Target, a DUF5678 domain-containing protein from Chloroflexota: MAVMITLQIPDELVQEIQSEAEIRGLPVEEYLRAVIRRERTLADRRKIEREQAWWFSLPLGERARYEGKYVAVHNLTLVDSDRDERALYRRVRAKYGKTAVLIMPGEGPREIHIRSPRLVRE

Starting binder, a 112-residue nanobody: EVQLVESGGGLVQAGGSLRLSCVASGIDIDDYLLAWYRQPPGNERDWVATIYESYIKAADSVKGRFTVSRDNAKNTLYLQMNSLEPEDTATYYCWDFFFDIWGQGTLVTVSS

This is the structural model for those sequences.
Amino acid sequence: MAVMITLQIPDELVQEIQSEAEIRGLPVEEYLRAVIRRERTLADRRKIEREQAWWFSLPLGERARYEGKYVAVHNLTLVDSDRDERALYRRVRAKYGKTAVLIMPGEGPREIHIRSPRLVRE
Amino acid sequence: EVQLVESGGGLVQAGGSLRLSCVASGIDIDDYLLAWYRQPPGNERDWVATIYESYIKAADSVKGRFTVSRDNAKNTLYLQMNSLEPEDTATYYCWDFFFDIWGQGTLVTVSS
Repeated sequence: MAVMITLQIPDELVQEIQSEAEIRGLPVEEYLRAVIRRERTLADRRKIEREQAWWFSLPLGERARYEGKYVAVHNLTLVDSDRDERALYRRVRAKYGKTAVLIMPGEGPREIHIRSPRLVRE
Repeated sequence: EVQLVESGGGLVQAGGSLRLSCVASGIDIDDYLLAWYRQPPGNERDWVATIYESYIKAADSVKGRFTVSRDNAKNTLYLQMNSLEPEDTATYYCWDFFFDIWGQGTLVTVSS
């Protein structure tokens, strides 16, 4: 369902938005939608990168407790773990919804797959 | 890492056709905003065509002659170029809006 809103914005910003859309071959509304989607994608990627950096900043002895398991990291905290990746993923999705949460093997990623610009897994 | 690699360029006679490919790695291109640009020798880079989800548009100068498409299973963006003219001679680049990544380009030379 589309929602219409009215905004008062400076003429120079309107011209900038129109110009940016034009050089990309897009209507203004599609350009704006792409920009918003990009910001969310990049923010999610930055969050996952910080979570991964945090996990590997922990002493090896602590991380070694999770060999053979998957860990879920959120807001620089280990929030869940499970030997069964699917069970872990389901709980994380149920608890955190669409929020980007790092899920990876406790010993480190085996292979990084990026399947969508809105999804980043390490 | 995220990479885009163009291929399919070459020498072709005016009126001929070429199909350029842009293979992505490190990302899935499904529903991405992707575009083709070209840089004629000694000139600035010009927009050629854009695809974003189901939205597709080509520049007026190539409209009706060039068609952009993608194959998500092969993670590849295509540019089908028909009825080529000498003015189409350029290095063609694919570009990803989300990560602002350019390929290294593939040269197309159209002889008269």

The site lay mostly on target helices, with a short loop at G25, L26 and P27. Nonpolar side chains such as L26, A34, V35 and L42 sat among the arginines R24, R33, R37, R38 and R45. Numbering is sequential along each chain, with no antibody scheme. All structures and binding outcomes here were computed, and none was measured.

Round 1 tried Y52N/F97M, which ranked below the starting design for predicted binding. The edits removed aromatic rings from CDR2 and CDR3, possibly giving up packing surface. Neither design could be placed reliably on the target, so contacts offered no explanation.

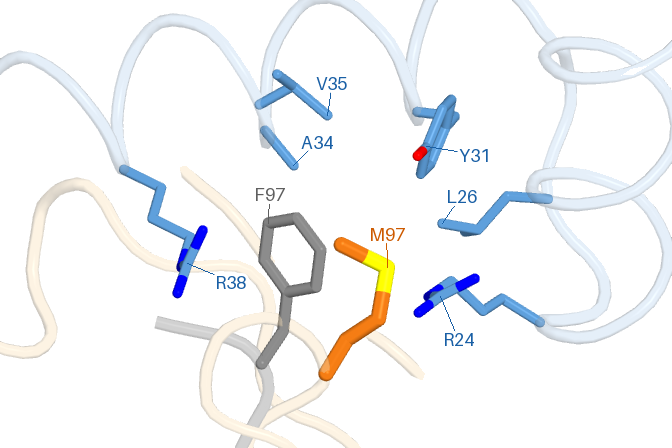
F97M near target Y31, A34 and R38, with the old side chain in gray, the new one in orange and target residues in blue. Throughout, dashed lines are the polar contacts of just the one model drawn; the description keeps to bonds found in a majority of the models.

In round 2, Y52M was expected to loosen the binder's hold. A flexible methionine replaced the flat CDR2 ring. The binding geometry remained uncertain, but this single edit suggested that the ring was useful.

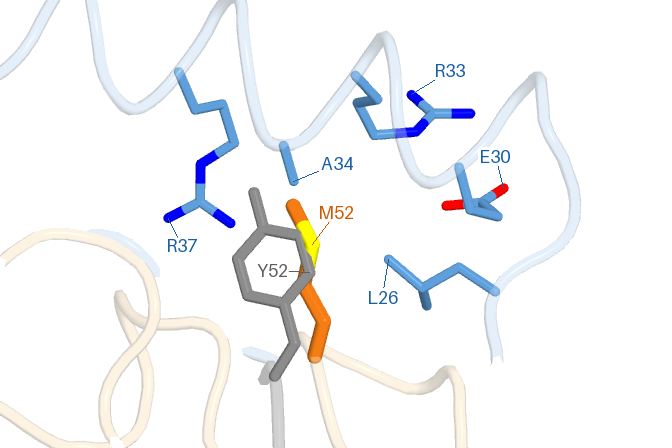
Y52M beside target E30, R33, A34 and R37.

In round 3, I27L/Y32F/T50I/Y55G was predicted to weaken binding. The CDR1 edits were conservative, while CDR2 lost a hydroxyl at 50 and the entire side chain at 55. No dependable pose was available to explain the loss, and the starting design remained the current lead.

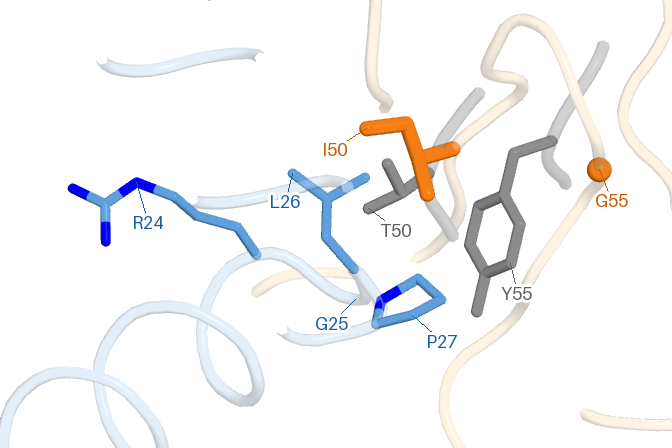
T50I and Y55G with target R24, G25, L26 and P27.

Round 4 changed the binder by D30E/F98I, and predicted binding improved. A credible pose appeared for the first time. In it, I98 of CDR3 lay against target R38 and T41 and made a backbone hydrogen bond to R38, while E30 of CDR1 had no consistent partner. Isoleucine may have fitted this helix face better than a broad ring, though the edits were not separated. The variant became the current lead.

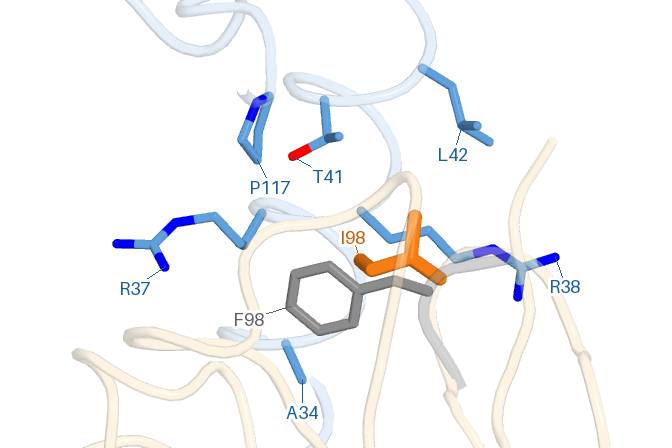
F98I among target R37, R38, T41 and L42.

Round 5's Y52F/Y55F/K57R/A58V, all in CDR2, appeared to improve modelled binding. Binder Y52 and Y55 had hydrogen-bonded to the target backbone at A34 and G25, respectively. Those bonds went with the hydroxyls, but F52 still rested on target R33 and A34, and F55 added E30 to its contacts with L26 and P27.

Binder R57 met target G25 more fully than the lysine had, V58 made no lasting contact, and binder G26 gained a backbone hydrogen bond to target R45. The hydroxyls seemed dispensable, although no single edit could be credited. All four were carried forward.

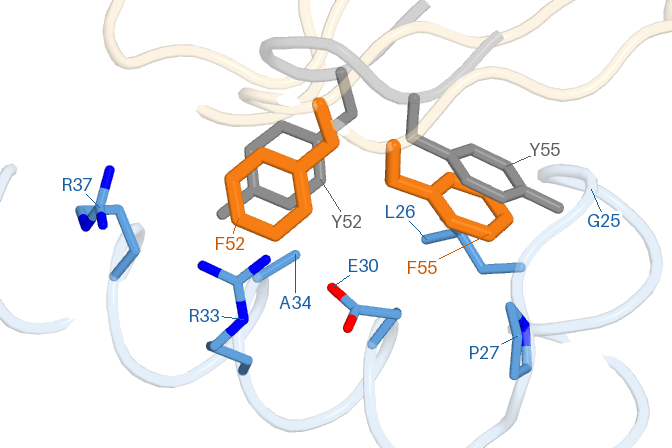
Y52F and Y55F with target G25, L26, P27, E30, R33 and A34.

Round 6 tested F52Q/I98W, which ranked far below the current lead for predicted binding. F52 had covered target R33 and A34, and I98 had nestled against R38, T41 and L42. The variant had no reliable pose. A polar amide in place of the ring, an oversized indole at 98, or both could have been responsible.

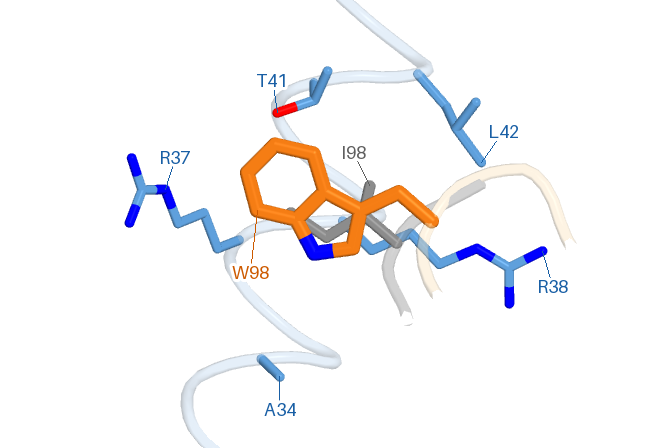
I98W beside target R38, T41 and L42.

With F52L alone in round 7, the binder's hold was expected to loosen sharply. The complex again became uncertain. Leucine kept the position hydrophobic, so the loss suggested that shape mattered too: a flat ring could probably span target A34 and the aliphatic stem of R33 better than a branched chain.

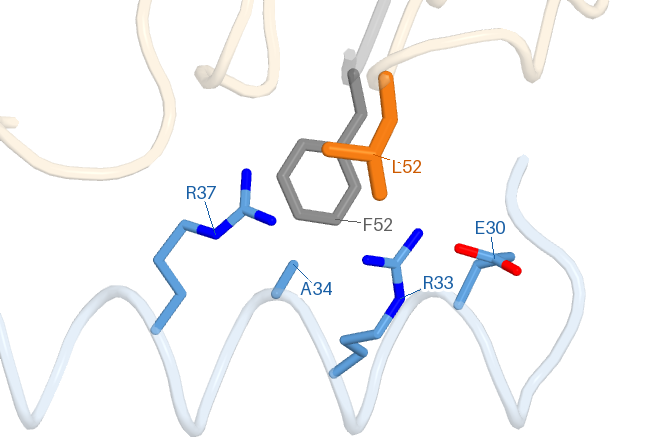
F52L near target E30, R33, A34 and R37.

In round 8, T50Y was predicted to weaken binding greatly. The CDR2 threonine had hydrogen-bonded to the backbone of target R24 and leaned on L26. With tyrosine, the binder could not be placed with confidence. Its hydroxyl sits much farther from the main chain, and its ring probably crowded the target loop.

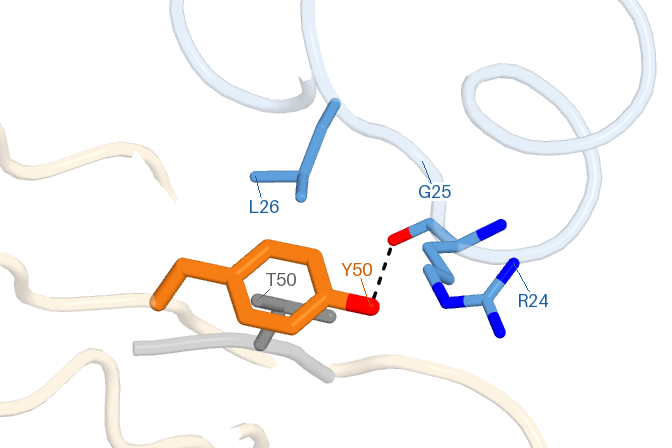
T50Y with target R24, G25 and L26.

Round 9 introduced L33I in CDR1, and the result was a gain in computed binding. Leucine had contacted target L26, whereas isoleucine sat against A34. Branching closer to the backbone may have suited the surface around that small alanine. The variant became the current lead despite losing the bond between binder G26 and target R45.

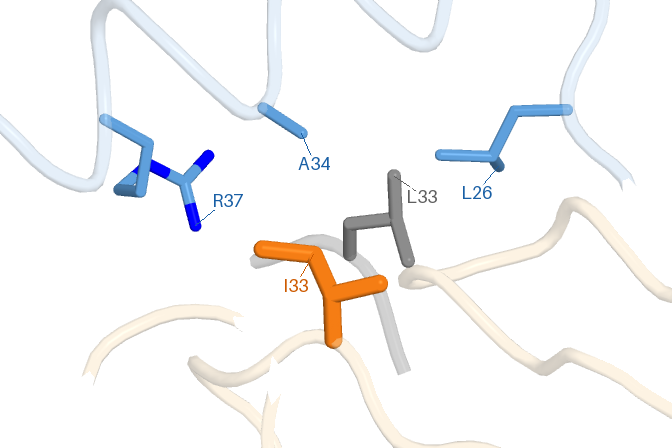
L33I beside target L26, A34 and R37.

Y32D, in round 10, appeared to improve predicted binding. This CDR1 tyrosine had only grazed target T41, and the aspartate found no steady partner, but binder I33 and F52 both gained packing against target R37. The benefit may have been indirect, with a smaller residue letting its neighbours settle, or a negative charge suiting the arginine-rich site. The edit was kept.

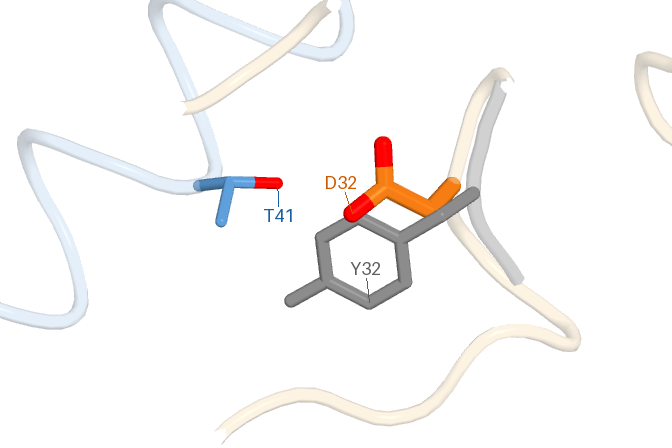
Y32D with target T41.

In round 11, the I98V variant ranked lower than the current lead for modelled binding. Valine retained the contacts with target R38 and T41 but no longer reached L42. Being one carbon shorter, it most likely gave up a useful hydrophobic contact at the edge of that patch.

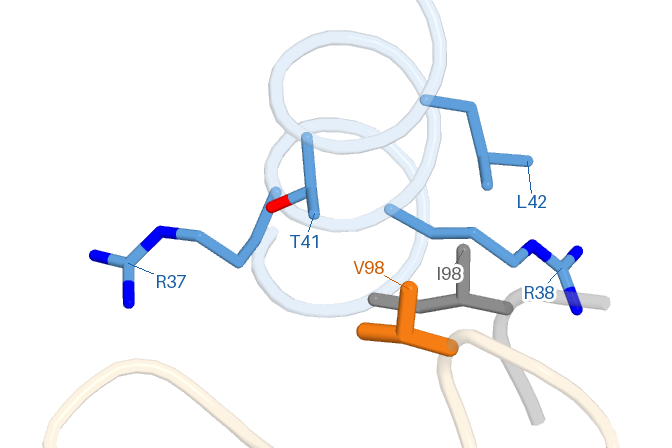
I98V among target R37, R38, T41 and L42.

With T50S/F97G in round 12, the binder's grip was expected to slacken greatly. F97 in CDR3 had been surrounded by target R24, Y31, A34, V35 and R38, and glycine left no side chain to fill that space. Serine kept a hydroxyl at 50 but lacked the methyl that may have met target L26. No trustworthy pose remained. The missing ring was the likelier cause, though it was not tested alone.

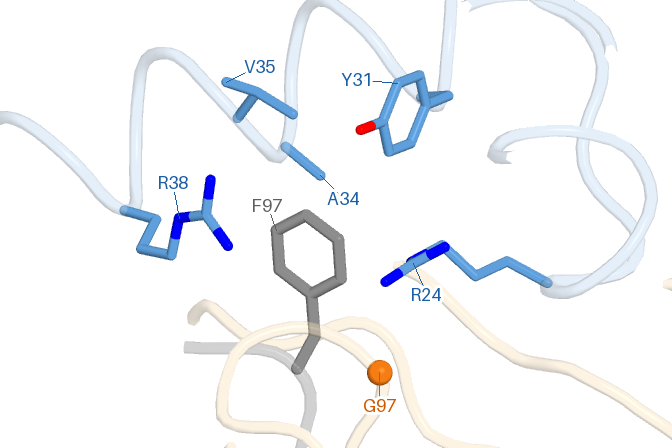
F97G with target R24, Y31, A34, V35 and R38.

In round 13, D31N/T50E/F52I/F55N was predicted to weaken binding severely. Binder D31 had made a backbone hydrogen bond to target R37, which asparagine could in principle have kept. The other edits removed the rings at 52 and 55 and put a longer, charged residue where T50 had met the backbone of target R24. Any of these might have left the pose uncertain.

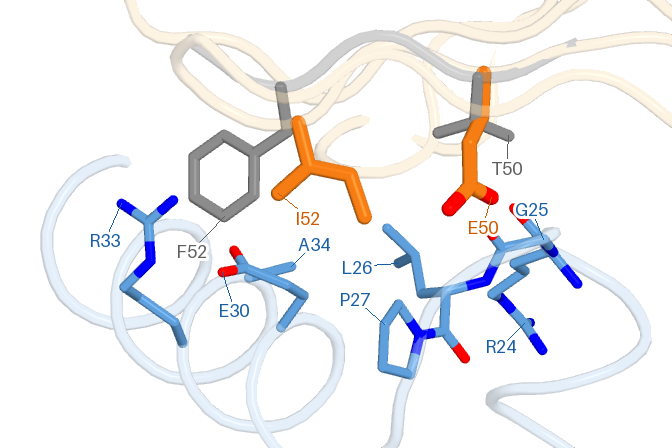
F52I and T50E, laid onto the earlier design's pose, near target R24, L26, R33 and A34.

Round 14 changed the binder by F55M/I98E, and a large drop in predicted binding followed. F55 had lain across target L26, P27 and E30, and I98 across R38, T41 and L42; the variant's contacts could not be established. Despite the nearby arginines, glutamate may have been a poor substitute for nonpolar packing, and losing the ring at 55 could have added to the cost.

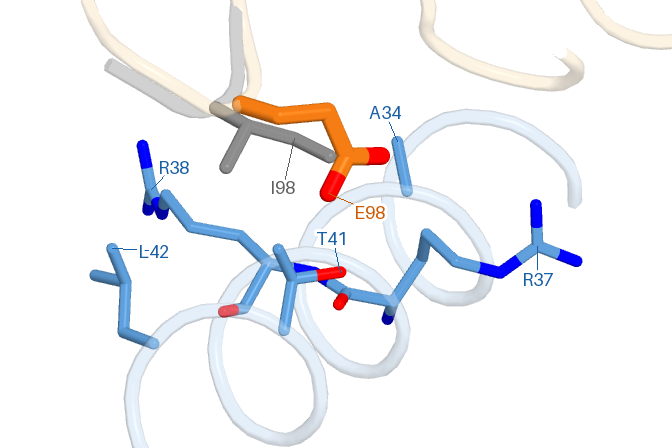
I98E, laid onto the earlier design's pose, near target R38, T41 and L42.

Round 15's F55H/R57A appeared to impair computed binding. Histidine merely brushed target E30, losing the packing that F55 had made on L26 and P27. Binder R57 had only skimmed the target loop, and A57 kept a faint contact with G25. The smaller, more polar ring at 55 was therefore the more plausible cause.

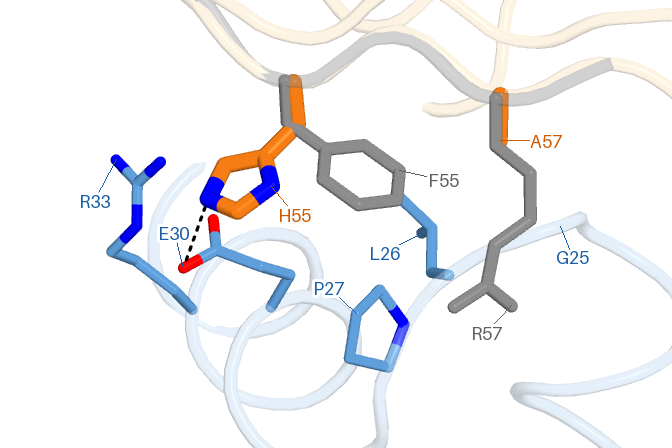
F55H and R57A with target G25, L26, P27 and E30.

Round 16 tried G26Y/I27E/F52Y/E53P, which ranked far beneath the current lead for predicted binding. In that lead, binder G26 again had its backbone bond to target R45, I27 lightly touched R45, and E53 formed salt bridges with R33 and R37. The variant had no settled pose. Proline removed the charge at 53, and both it and the loss of glycine could have reshaped the loops. Tyrosine at 52 had been compatible with a pose earlier, making it a weaker suspect.

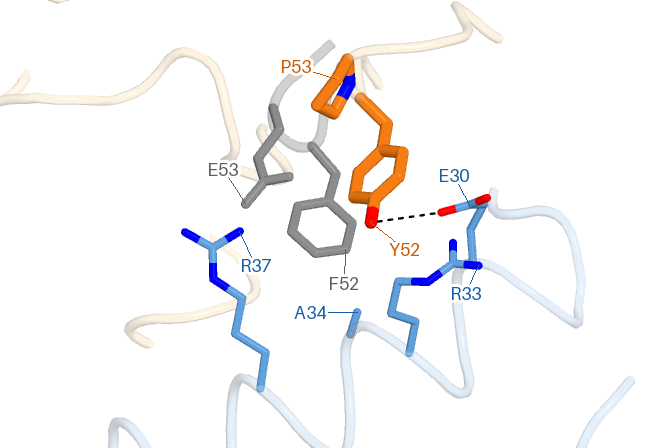
F52Y and E53P beside target E30, R33, A34 and R37.

With I33L/I98F in round 17, restoring two starting residues, the hold was expected to loosen markedly. L33 returned to target L26, leaving A34 and R37. F98 contacted target R37, R38 and T41 and made a backbone bond to R38, but missed L42. Target R37 also lost its bond with binder D31 and its packing with F52. Together with rounds 9 and 11, this suggested that both isoleucines helped seat the binder along the helix.

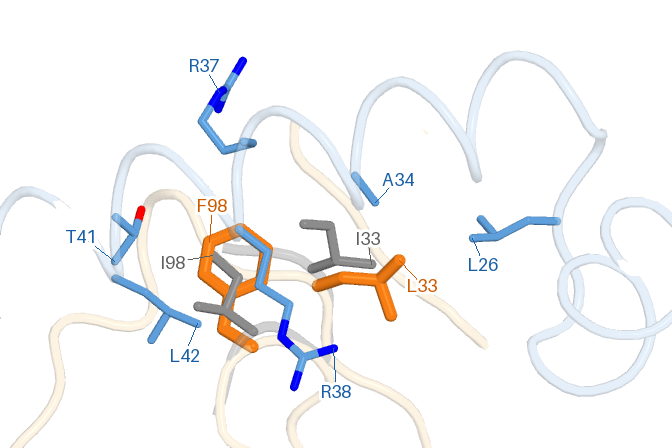
I98F and I33L with target L26, A34, R37, R38, T41 and L42.

In round 18, G26N/T50Y/F55W/F99I was predicted to weaken binding greatly. Binder G26 had bonded to target R45, F55 had covered L26 and P27, and F99 of CDR3 had rested on T41, L42 and R45. The variant could not be positioned reliably. T50Y had caused a large loss by itself, so little could be concluded about the other edits.

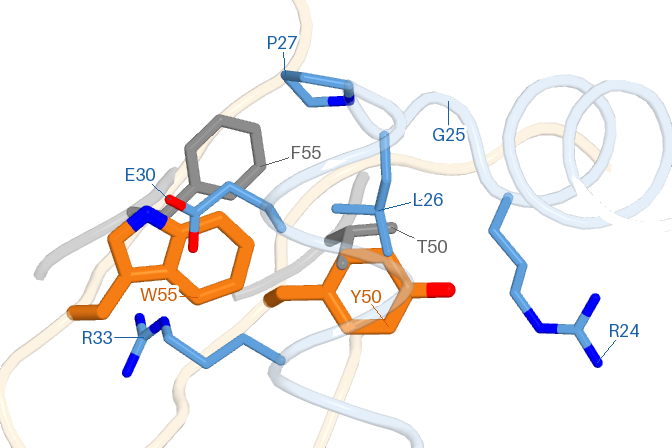
F55W and T50Y near target R24, G25, L26, P27 and E30.

The best design was the one from round 10, carrying D30E/Y32D/L33I/Y52F/Y55F/K57R/A58V/F98I. It ranked far above the start for predicted binding, with moderate confidence in its interface.

Final sequence: EVQLVESGGGLVQAGGSLRLSCVASGIDIEDDILAWYRQPPGNERDWVATIFESFIRVADSVKGRFTVSRDNAKNTLYLQMNSLEPEDTATYYCWDFIFDIWGQGTLVTVSS

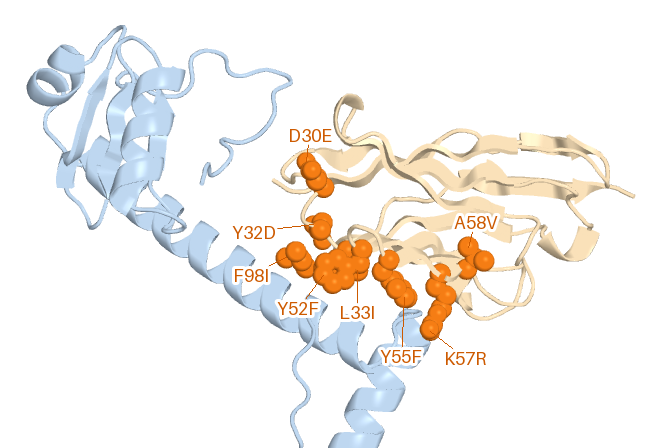
The whole final complex, with the target in pale blue, the binder in pale orange and side chains that differ from the start as orange spheres.

Overall, the predictions favored closely fitted nonpolar side chains along the target helix. In CDR3, these were F97 amid target R24, Y31, A34, V35 and R38, an isoleucine at 98 long enough to reach L42, and F99 beside L42 and R45. They also favored I33 and an aromatic ring at 52 over target A34 and R37, and phenylalanine at 55 over L26 and P27.

Polar contacts bordered this core. Binder T50 and framework Y37 bonded to the target backbone at R24 and I23, near the packing of binder W47 and W95. E53 paired with target R33 and R37, while G26 and D31 made backbone bonds to target R45 and R37. Several of these positions were never edited alone, so their roles rested on the modelled structure. Just outside the contact surface, aspartate was preferred to tyrosine at 32.

The clearest things to avoid were tyrosine's bulk at 50, loss of the ring at 52 and shortening to valine at 98. Combined edits also argued, less directly, against removing the ring at 97, placing polar residues at 55, and putting charged or large aromatic residues at 98.